Substitutions in a minibinder against DNA-invertase Hin

The target is the bacterial DNA-invertase Hin.

Target sequence: MRIGYARVSTQEQETRAQLDALSKAGVELIHEEKRSGAILRRPVLDKLLRNLKRGDTLVVYKLDRIARSLKHLLSIIERLQDRGADFESLTEHIDTNTPAGRLMLQMLGAFA

Starting minibinder: MPYERLSDAEQARIVRFFRPLRRGRESDADAIRSILRFVFVEDDDPESHEFVDEMVREIERAR

Predicted starting complex, target first:
Amino acid sequence: MRIGYARVSTQEQETRAQLDALSKAGVELIHEEKRSGAILRRPVLDKLLRNLKRGDTLVVYKLDRIARSLKHLLSIIERLQDRGADFESLTEHIDTNTPAGRLMLQMLGAFA
Amino acid sequence: MPYERLSDAEQARIVRFFRPLRRGRESDADAIRSILRFVFVEDDDPESHEFVDEMVREIERAR
Repeated sequence: MRIGYARVSTQEQETRAQLDALSKAGVELIHEEKRSGAILRRPVLDKLLRNLKRGDTLVVYKLDRIARSLKHLLSIIERLQDRGADFESLTEHIDTNTPAGRLMLQMLGAFA
Repeated sequence: MPYERLSDAEQARIVRFFRPLRRGRESDADAIRSILRFVFVEDDDPESHEFVDEMVREIERAR
């Protein structure tokens, strides 16, 4: 299943662009996390990562919607792999379902 | 700061990796820029922004 994760805010155009892109990418369900100045934790993302199943693909609009750094991103991808799930970023065109996407992440790993 | 540790050889490796992926499509160039910004840009370091801009220019220079 293609499952979307979105970080939404009061910035309506940015939020709409993100959600529109996820819908156009064939995402079946979008989990939304509210961005506020007080919230450092991401309980929606944490729960989503625990509940992903083998064969699911987690889809995000941009890498910075899911991770703060390359090291953080690679740790999230490792958690997905442990569950048999894949990752796709729409802006960066990274897709771990493909050999090209896996090669991209291996090359980027040298800089973490 | 990740870019401060990059050798000339490592920078050339990045350019050689991304240059073939930029097949003259604007969406590919935007994707490469977004990747490099995510990996190398620090918000409080304008030199990291310039480093990424320079790398993107080098990648786009040759087809």

All structures and binding outcomes here are computed predictions, not measurements.

1. What does I35H, in the binder's second helix, do to binding? Prediction: It is computed to be unfavorable, and the starting design remains the incumbent. Binder Ile35 lies against target Glu92, Ile94, Met104 and Leu108, a largely nonpolar patch. With histidine there, the complex has no reliable modelled arrangement. A polar ring is probably a poor substitute for a branched hydrocarbon in this setting.

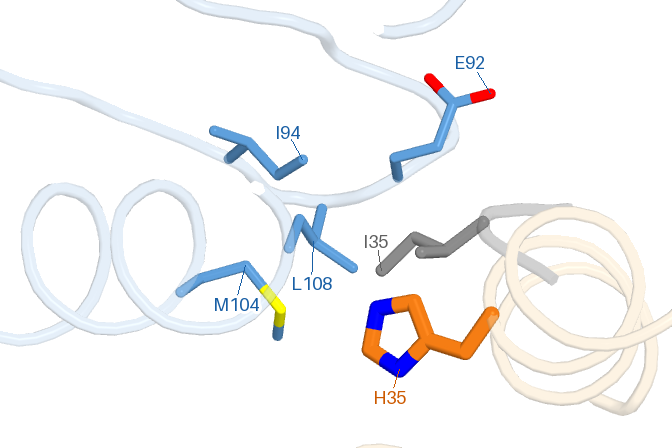
I35H, with the variant laid onto the earlier design's pose, shows the old side chain in gray, the new one in orange and target Glu92, Ile94, Met104 and Leu108 in blue. Each close-up shows one of several predicted models, with close polar atoms joined by dashes; the text goes by what most predictions agree on, which may be fewer bonds.

2. How does F18V, in the first helix, compare with the incumbent? Prediction: The variant ranks lower. Binder Phe18 rests on target Met104 and Met107, whose flexible, sulfur-containing side chains suit an aromatic ring. The valine variant cannot be placed on the target with confidence. Valine is also hydrophobic, so the likely problem is its shorter reach and smaller surface.

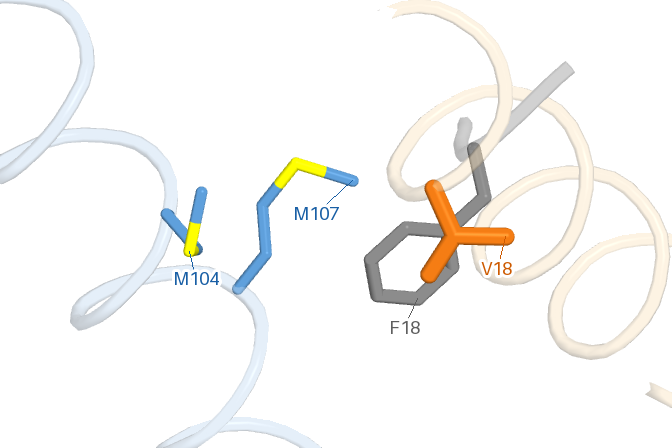
F18V is shown with target Met104 and Met107.

3. What happens when F17L, S34Y and F38W are made together? Prediction: Computed binding goes down. In the incumbent, binder Phe17 covers target Leu103, Met104 and Met107, and binder Ser34 hydrogen-bonds to target Glu92. Binder Phe38 nestles among target Leu63, Asp64, Ala67, Ser69, Leu70 and Leu73. The variant shrinks the first side chain and enlarges the other two, and its placement becomes uncertain. Any of these changes could spoil the fit.

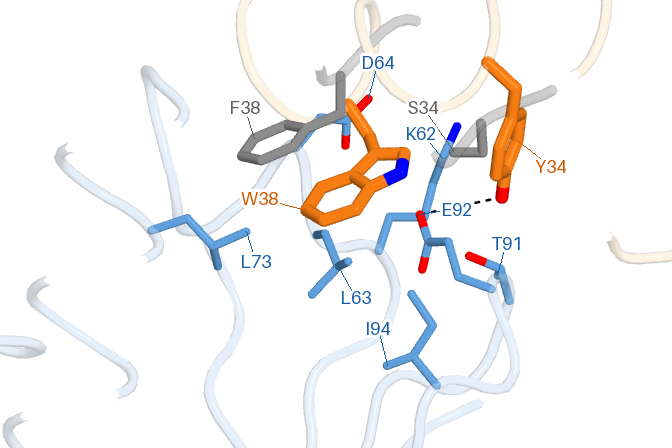
F38W and S34Y are shown with nearby target residues, including Leu63, Asp64, Leu73 and Glu92.

4. How does S34Y fare alone? Prediction: It scores below the incumbent, again without a dependable model of the complex. Binder Ser34 both touches target Glu92 and hydrogen-bonds to it. Tyrosine keeps a hydroxyl but holds it at the far end of a bulky ring, probably in the wrong place for that bond. This substitution is enough to lower the ranking, so the previous variant says little about leucine at binder position 17 or tryptophan at 38.

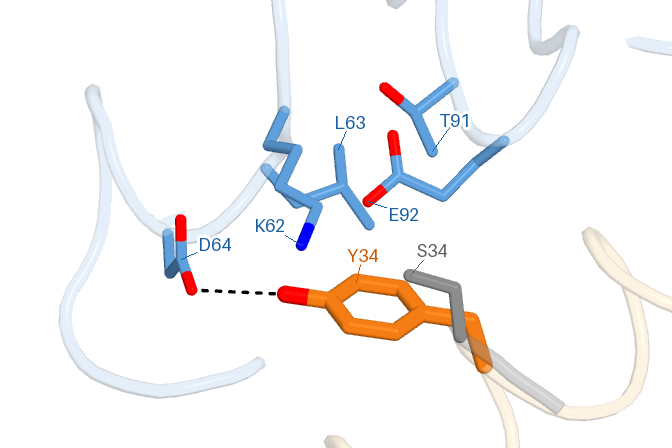
S34Y is shown with target Lys62, Leu63, Asp64, Thr91 and Glu92.

5. What is the effect of combining F18L, D28E and S34T? Prediction: The set is computed to be unfavorable. Each change looks conservative, yet no trustworthy binding geometry emerges. Leucine removes the binder's ring from target Met104 and Met107, and threonine adds a methyl beside the hydroxyl that bonds to target Glu92. Binder Asp28, in a loop, only grazes target His93, making it a less obvious suspect, though the effects cannot be separated.

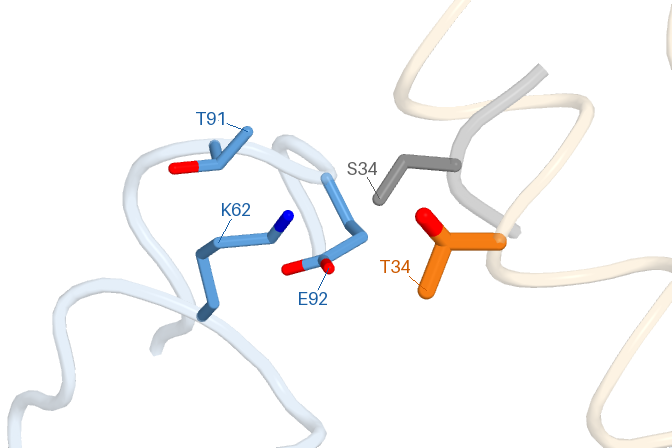
S34T is shown with target Lys62, Thr91 and Glu92.

6. Does H49L, in the third helix, change the ranking? Prediction: The variant ranks far higher and becomes the incumbent. Neither histidine nor leucine at binder position 49 makes a lasting contact with the target, so contacts do not explain the gain. Leucine favors helices and might steady the binder's own fold, but that is conjecture.

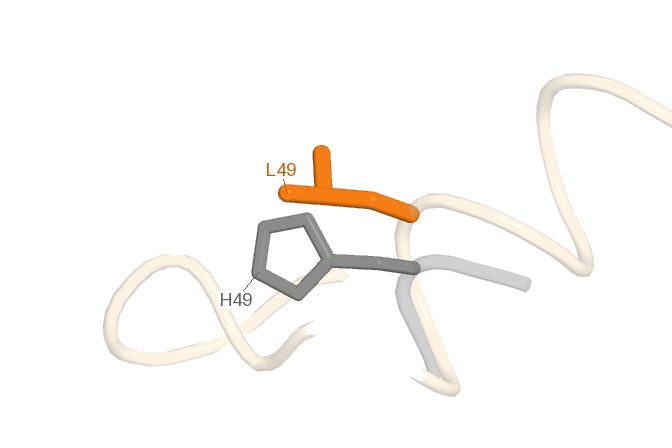
H49L is shown with no target residue near enough to be drawn.

7. With H49L in place, what do R13Y, S34R and A62G do? Prediction: Computed binding goes down sharply, and the binder's position on the target is left in doubt. Binder Arg13 only brushes target Ala110 and Phe111, while binder Ala62 has no persistent contact. S34R is a plausible culprit because it removes the small hydroxyl that bonds to target Glu92. Arginine could in principle pair with glutamate but may be too long here. No single substitution can be blamed with certainty.

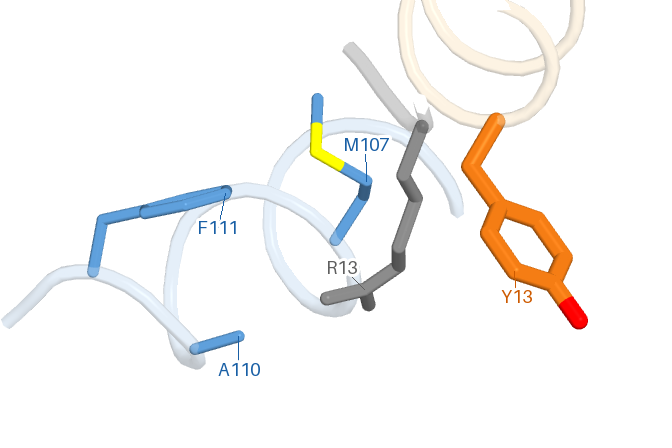
R13Y, with the variant laid onto the earlier design's pose, is shown beside target Met107, Ala110 and Phe111.

8. How do the loop substitutions E4Q, R5D and S27Q fare together? Prediction: The variant scores above the incumbent, and all three are carried forward. Binder positions 4 and 5 have no stable target contact before or after. Binder Ser27 hardly reaches target His93, whereas the longer Gln27 hydrogen-bonds to the backbone of target Glu92 and His93 and leans on Met104. Binder Ala31 meanwhile loses contact with target His93. An amide that reaches the target's backbone is the likeliest source of the gain, although S27Q is not tested alone.

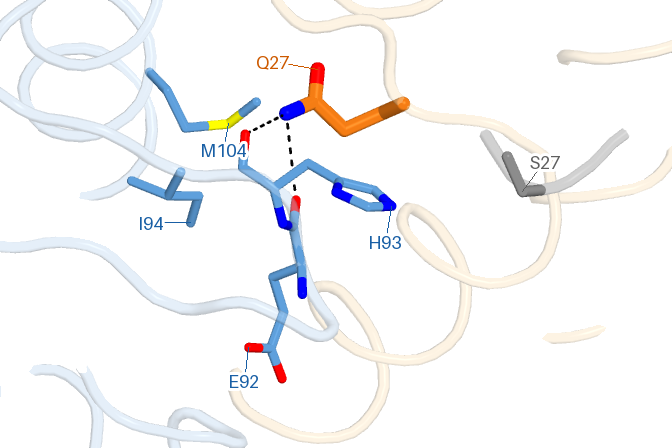
S27Q, with the old binder laid onto the new pose, is shown beside target Glu92, His93, Ile94 and Met104.

9. What follows from A31V, V39I and F40Y, all in the second helix? Prediction: The variant ranks much lower. Binder Val31 keeps alanine's contact with target Glu92 and adds His93, and binder Ile39 stays on target Leu70. Binder Tyr40, however, scarcely meets target Phe111, against which Phe40 sits. Binder Met1, Leu6 and Glu10 also lose that ring, while Phe17 gains it. Disrupted packing around target Phe111 may explain the drop, perhaps through tyrosine's added hydroxyl, but the substitutions are not separated.

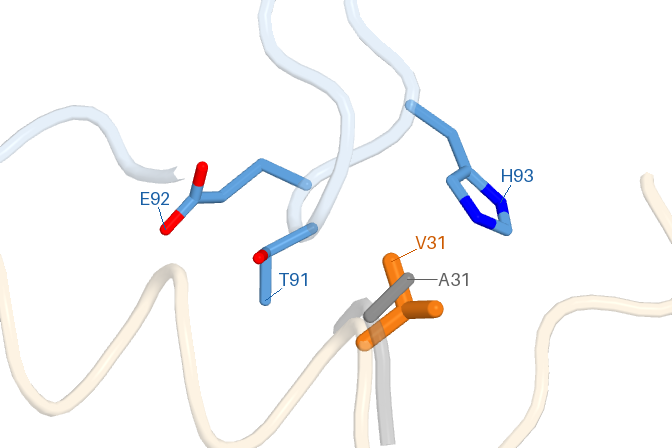
A31V is shown with target Thr91, Glu92 and His93.

10. Where does a variant with A12Q, R13Y and A31S rank? Prediction: It ranks higher and takes over as the incumbent, with all three substitutions kept. Binder Arg13 only skims target Met107 and Ala110, but Tyr13 settles against Met107 and Phe111, good partners for an aromatic ring. Binder Ser31 adds target His93 to alanine's contact with Glu92, and binder position 12 still has no steady contact. Tyrosine's packing is a reasonable but unproven explanation. R13Y also appears in variant 7, so that setback may stem from its companions.

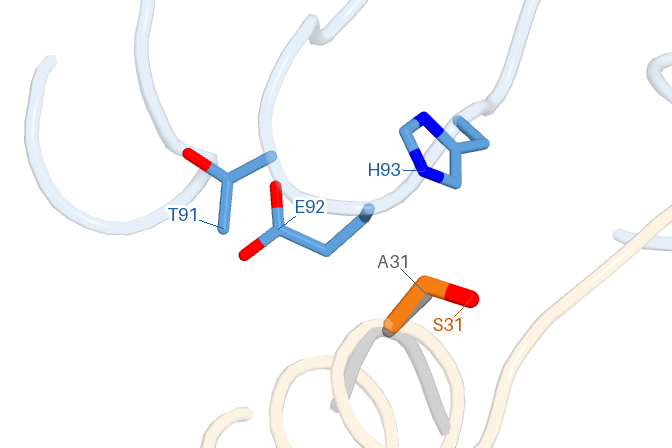
A31S is shown with target Thr91, Glu92 and His93.

11. What does L6R, in the binder's N-terminal loop, do? Prediction: Computed binding goes down. Binder Leu6 lies on target Phe111, while arginine finds no lasting partner on the target. Binder Met1 and Glu10 lose Phe111 as well. New contacts from binder Tyr13 to target Ala110 and from binder Val39 to target Phe111 evidently do not compensate. The nonpolar leucine probably helps hold this end of the binder around the target's ring.

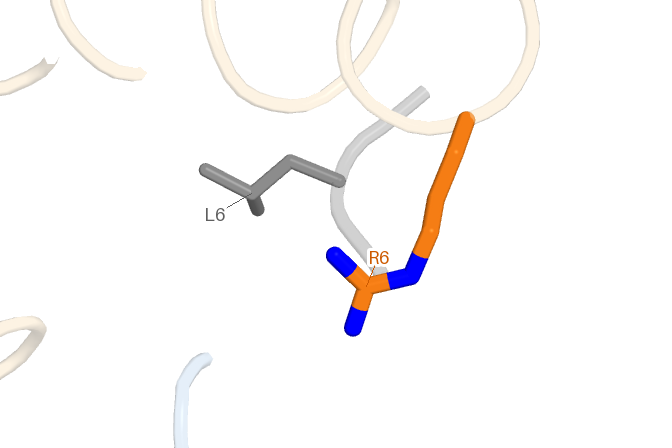
L6R is shown with the old binder laid onto the new pose and no target residue close enough to draw.

12. How do D28T, V39A and R63Q compare with the incumbent? Prediction: The variant scores about level with it and is not adopted. Binder Thr28, like aspartate, makes only glancing contact with target His93, and binder position 63 has no regular contact either way. Binder Ala39 still meets target Leu70 despite being smaller than valine. Position 39 therefore seems to tolerate a smaller nonpolar side chain, unless opposing effects cancel.

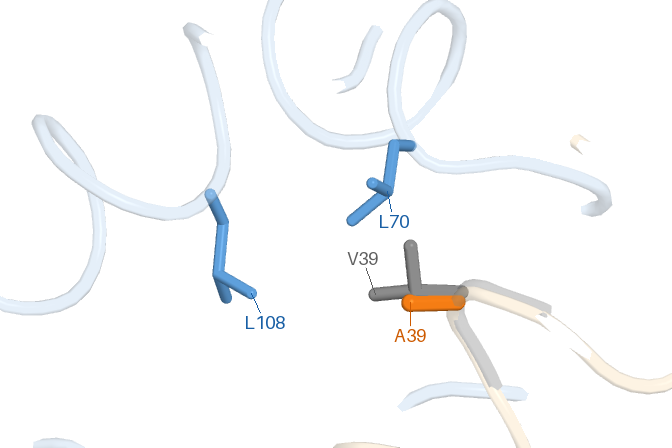
V39A is shown with target Leu70 and Leu108.

13. What is the result of Q11R, D28T and I35T together? Prediction: The combination is computed to be strongly unfavorable and yields no convincing placement on the target. Binder Gln11 has no steady target contact, and D28T is part of the neutral variant 12. Suspicion falls mainly on I35T, which puts a smaller, polar side chain where binder Ile35 meets target Glu92, Ile94, Met104 and Leu108. That would agree with I35H, though the other substitutions may contribute.

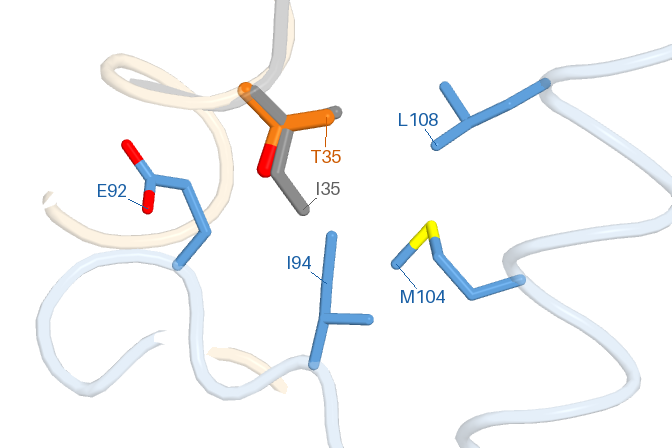
I35T is shown with target Glu92, Ile94, Met104 and Leu108.

14. Does E26Q, in the loop between the first two helices, matter? Prediction: It scores below the incumbent. The substitution removes a negative charge, but neither side chain at binder position 26 engages the target consistently. Nearby, binder Ser31 gives up its contact with target His93 and gains a hydrogen bond to the backbone of target Thr91. This suggests a small shift, but the contacts offer no clear reason for the decline.

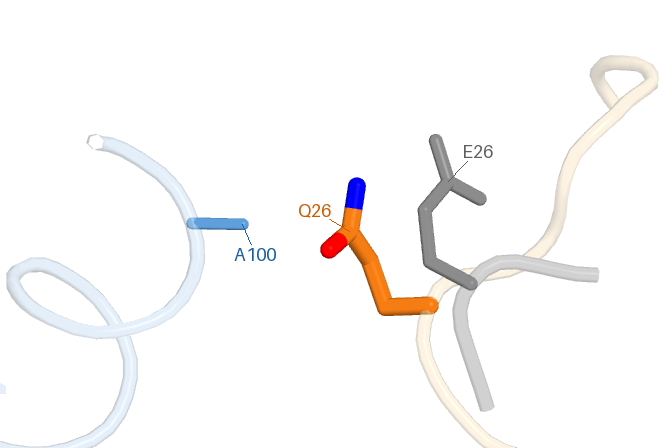
E26Q is shown with target Ala100.

15. What happens when R16D and I35T accompany E26Q? Prediction: Computed binding falls far below the incumbent's. Binder positions 16 and 26 make no sustained target contact before or after. Binder Thr35 keeps only target Leu108, losing isoleucine's contacts with Glu92, Ile94 and Met104. Binder Ser31 gains hydrogen bonds to target His93 and the backbone of Thr91, yet these apparently cannot make up the loss. Poorer filling at position 35 is a likely cause, although E26Q is unfavorable alone and R16D may add to it.

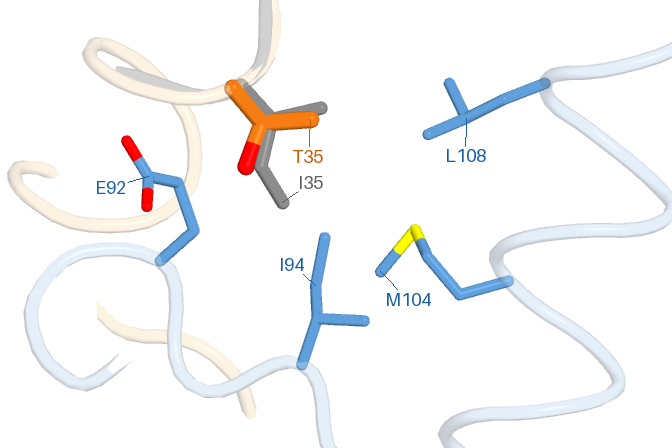
I35T is shown in this variant with target Glu92, Ile94, Met104 and Leu108.

16. How does D8P, at the start of the first helix, affect binding? Prediction: Computed binding is essentially unchanged, and the incumbent stays. Neither aspartate nor proline at binder position 8 holds a contact with the target. Proline disrupts the middle of a helix but is often accepted in its first turn, which may be why it is tolerated here.

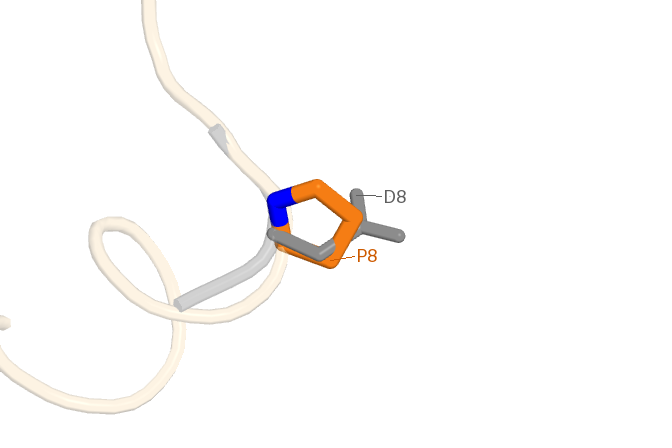
D8P is shown with no target residue within drawing range.

17. What does Q11R do by itself? Prediction: The variant ranks lower. It adds a positive charge to the first helix, but binder position 11 lacks a steady target contact with either residue. As with E26Q, binder Ser31 trades its contact with target His93 for a hydrogen bond to the backbone of target Thr91. The contacts leave the cause unclear, but Q11R may account for part of the drop in variant 13.

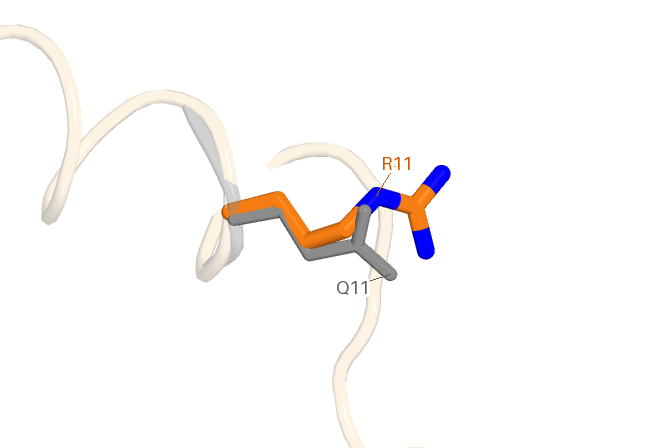
Q11R is shown with no target residue near enough to appear.

18. How do M1L, F18L and S34G fare as a set? Prediction: The variant scores far below the incumbent. Binder Leu1 preserves methionine's contact with target Phe111. Binder Leu18 keeps target Met104 but no longer reaches Met107. Binder Gly34 loses serine's hydrogen bond to target Glu92 and is left with only marginal contact, and binder Gln27 loses its bond to that residue's backbone. Thinner methionine packing and lost hydrogen bonds probably both count, and glycine may also loosen the helix.

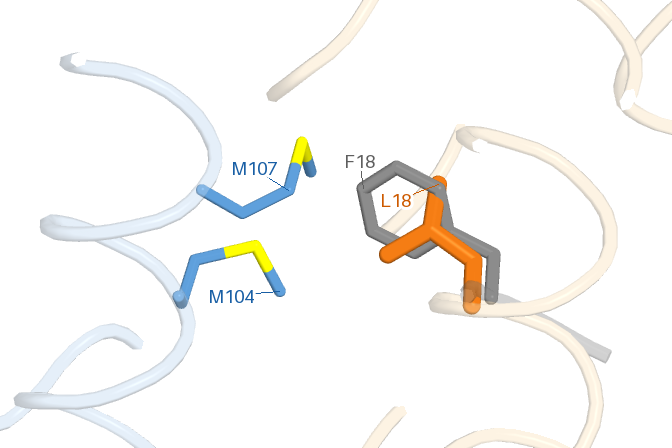
F18L is shown with target Met104 and Met107.

The best design overall is variant 10, which carries E4Q, R5D, A12Q, R13Y, S27Q, A31S and H49L. It ranks far above the starting design, and its interface is predicted with confidence.

Final sequence: MPYQDLSDAEQQYIVRFFRPLRRGREQDADSIRSILRFVFVEDDDPESLEFVDEMVREIERAR

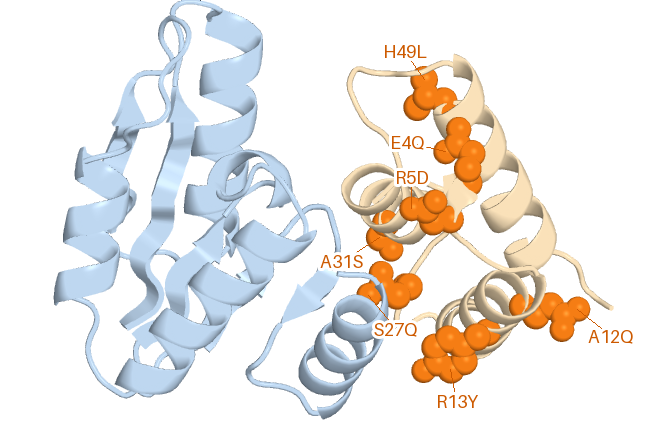
The whole final complex is shown with the target in pale blue, the binder in pale orange and the side chains that differ from the start as orange spheres.

The predictions favor a binder that covers the target's nonpolar helical surface with well-fitted hydrophobic side chains. Binder Ile35 meets target Ile94, Met104 and Leu108, while binder Phe17 and Phe18 cover target Met104 and Met107. Binder Phe38 occupies the patch around target Leu63, Leu70 and Leu73, although neither it nor Phe17 is varied alone. Target Phe111 is best kept surrounded by binder Met1, Leu6, Glu10, Tyr13 and Ile14.

Along target Glu92 and His93, the predictions favor polar groups of the right length: small serines at binder positions 31 and 34, and a glutamine at 27 that reaches the target's backbone. Of these, only Ser34 is supported by a single substitution. Away from the interface, they strongly favor Leu49 and prefer keeping Gln11 and Glu26, for reasons the contacts do not reveal.

The changes to avoid, on these predictions, are a polar residue at binder position 35, a smaller side chain at 18, arginine at 6 and replacement of Ser34, especially with something bulky. An added hydrogen bond does not guarantee a higher rank, particularly when packing is lost with it.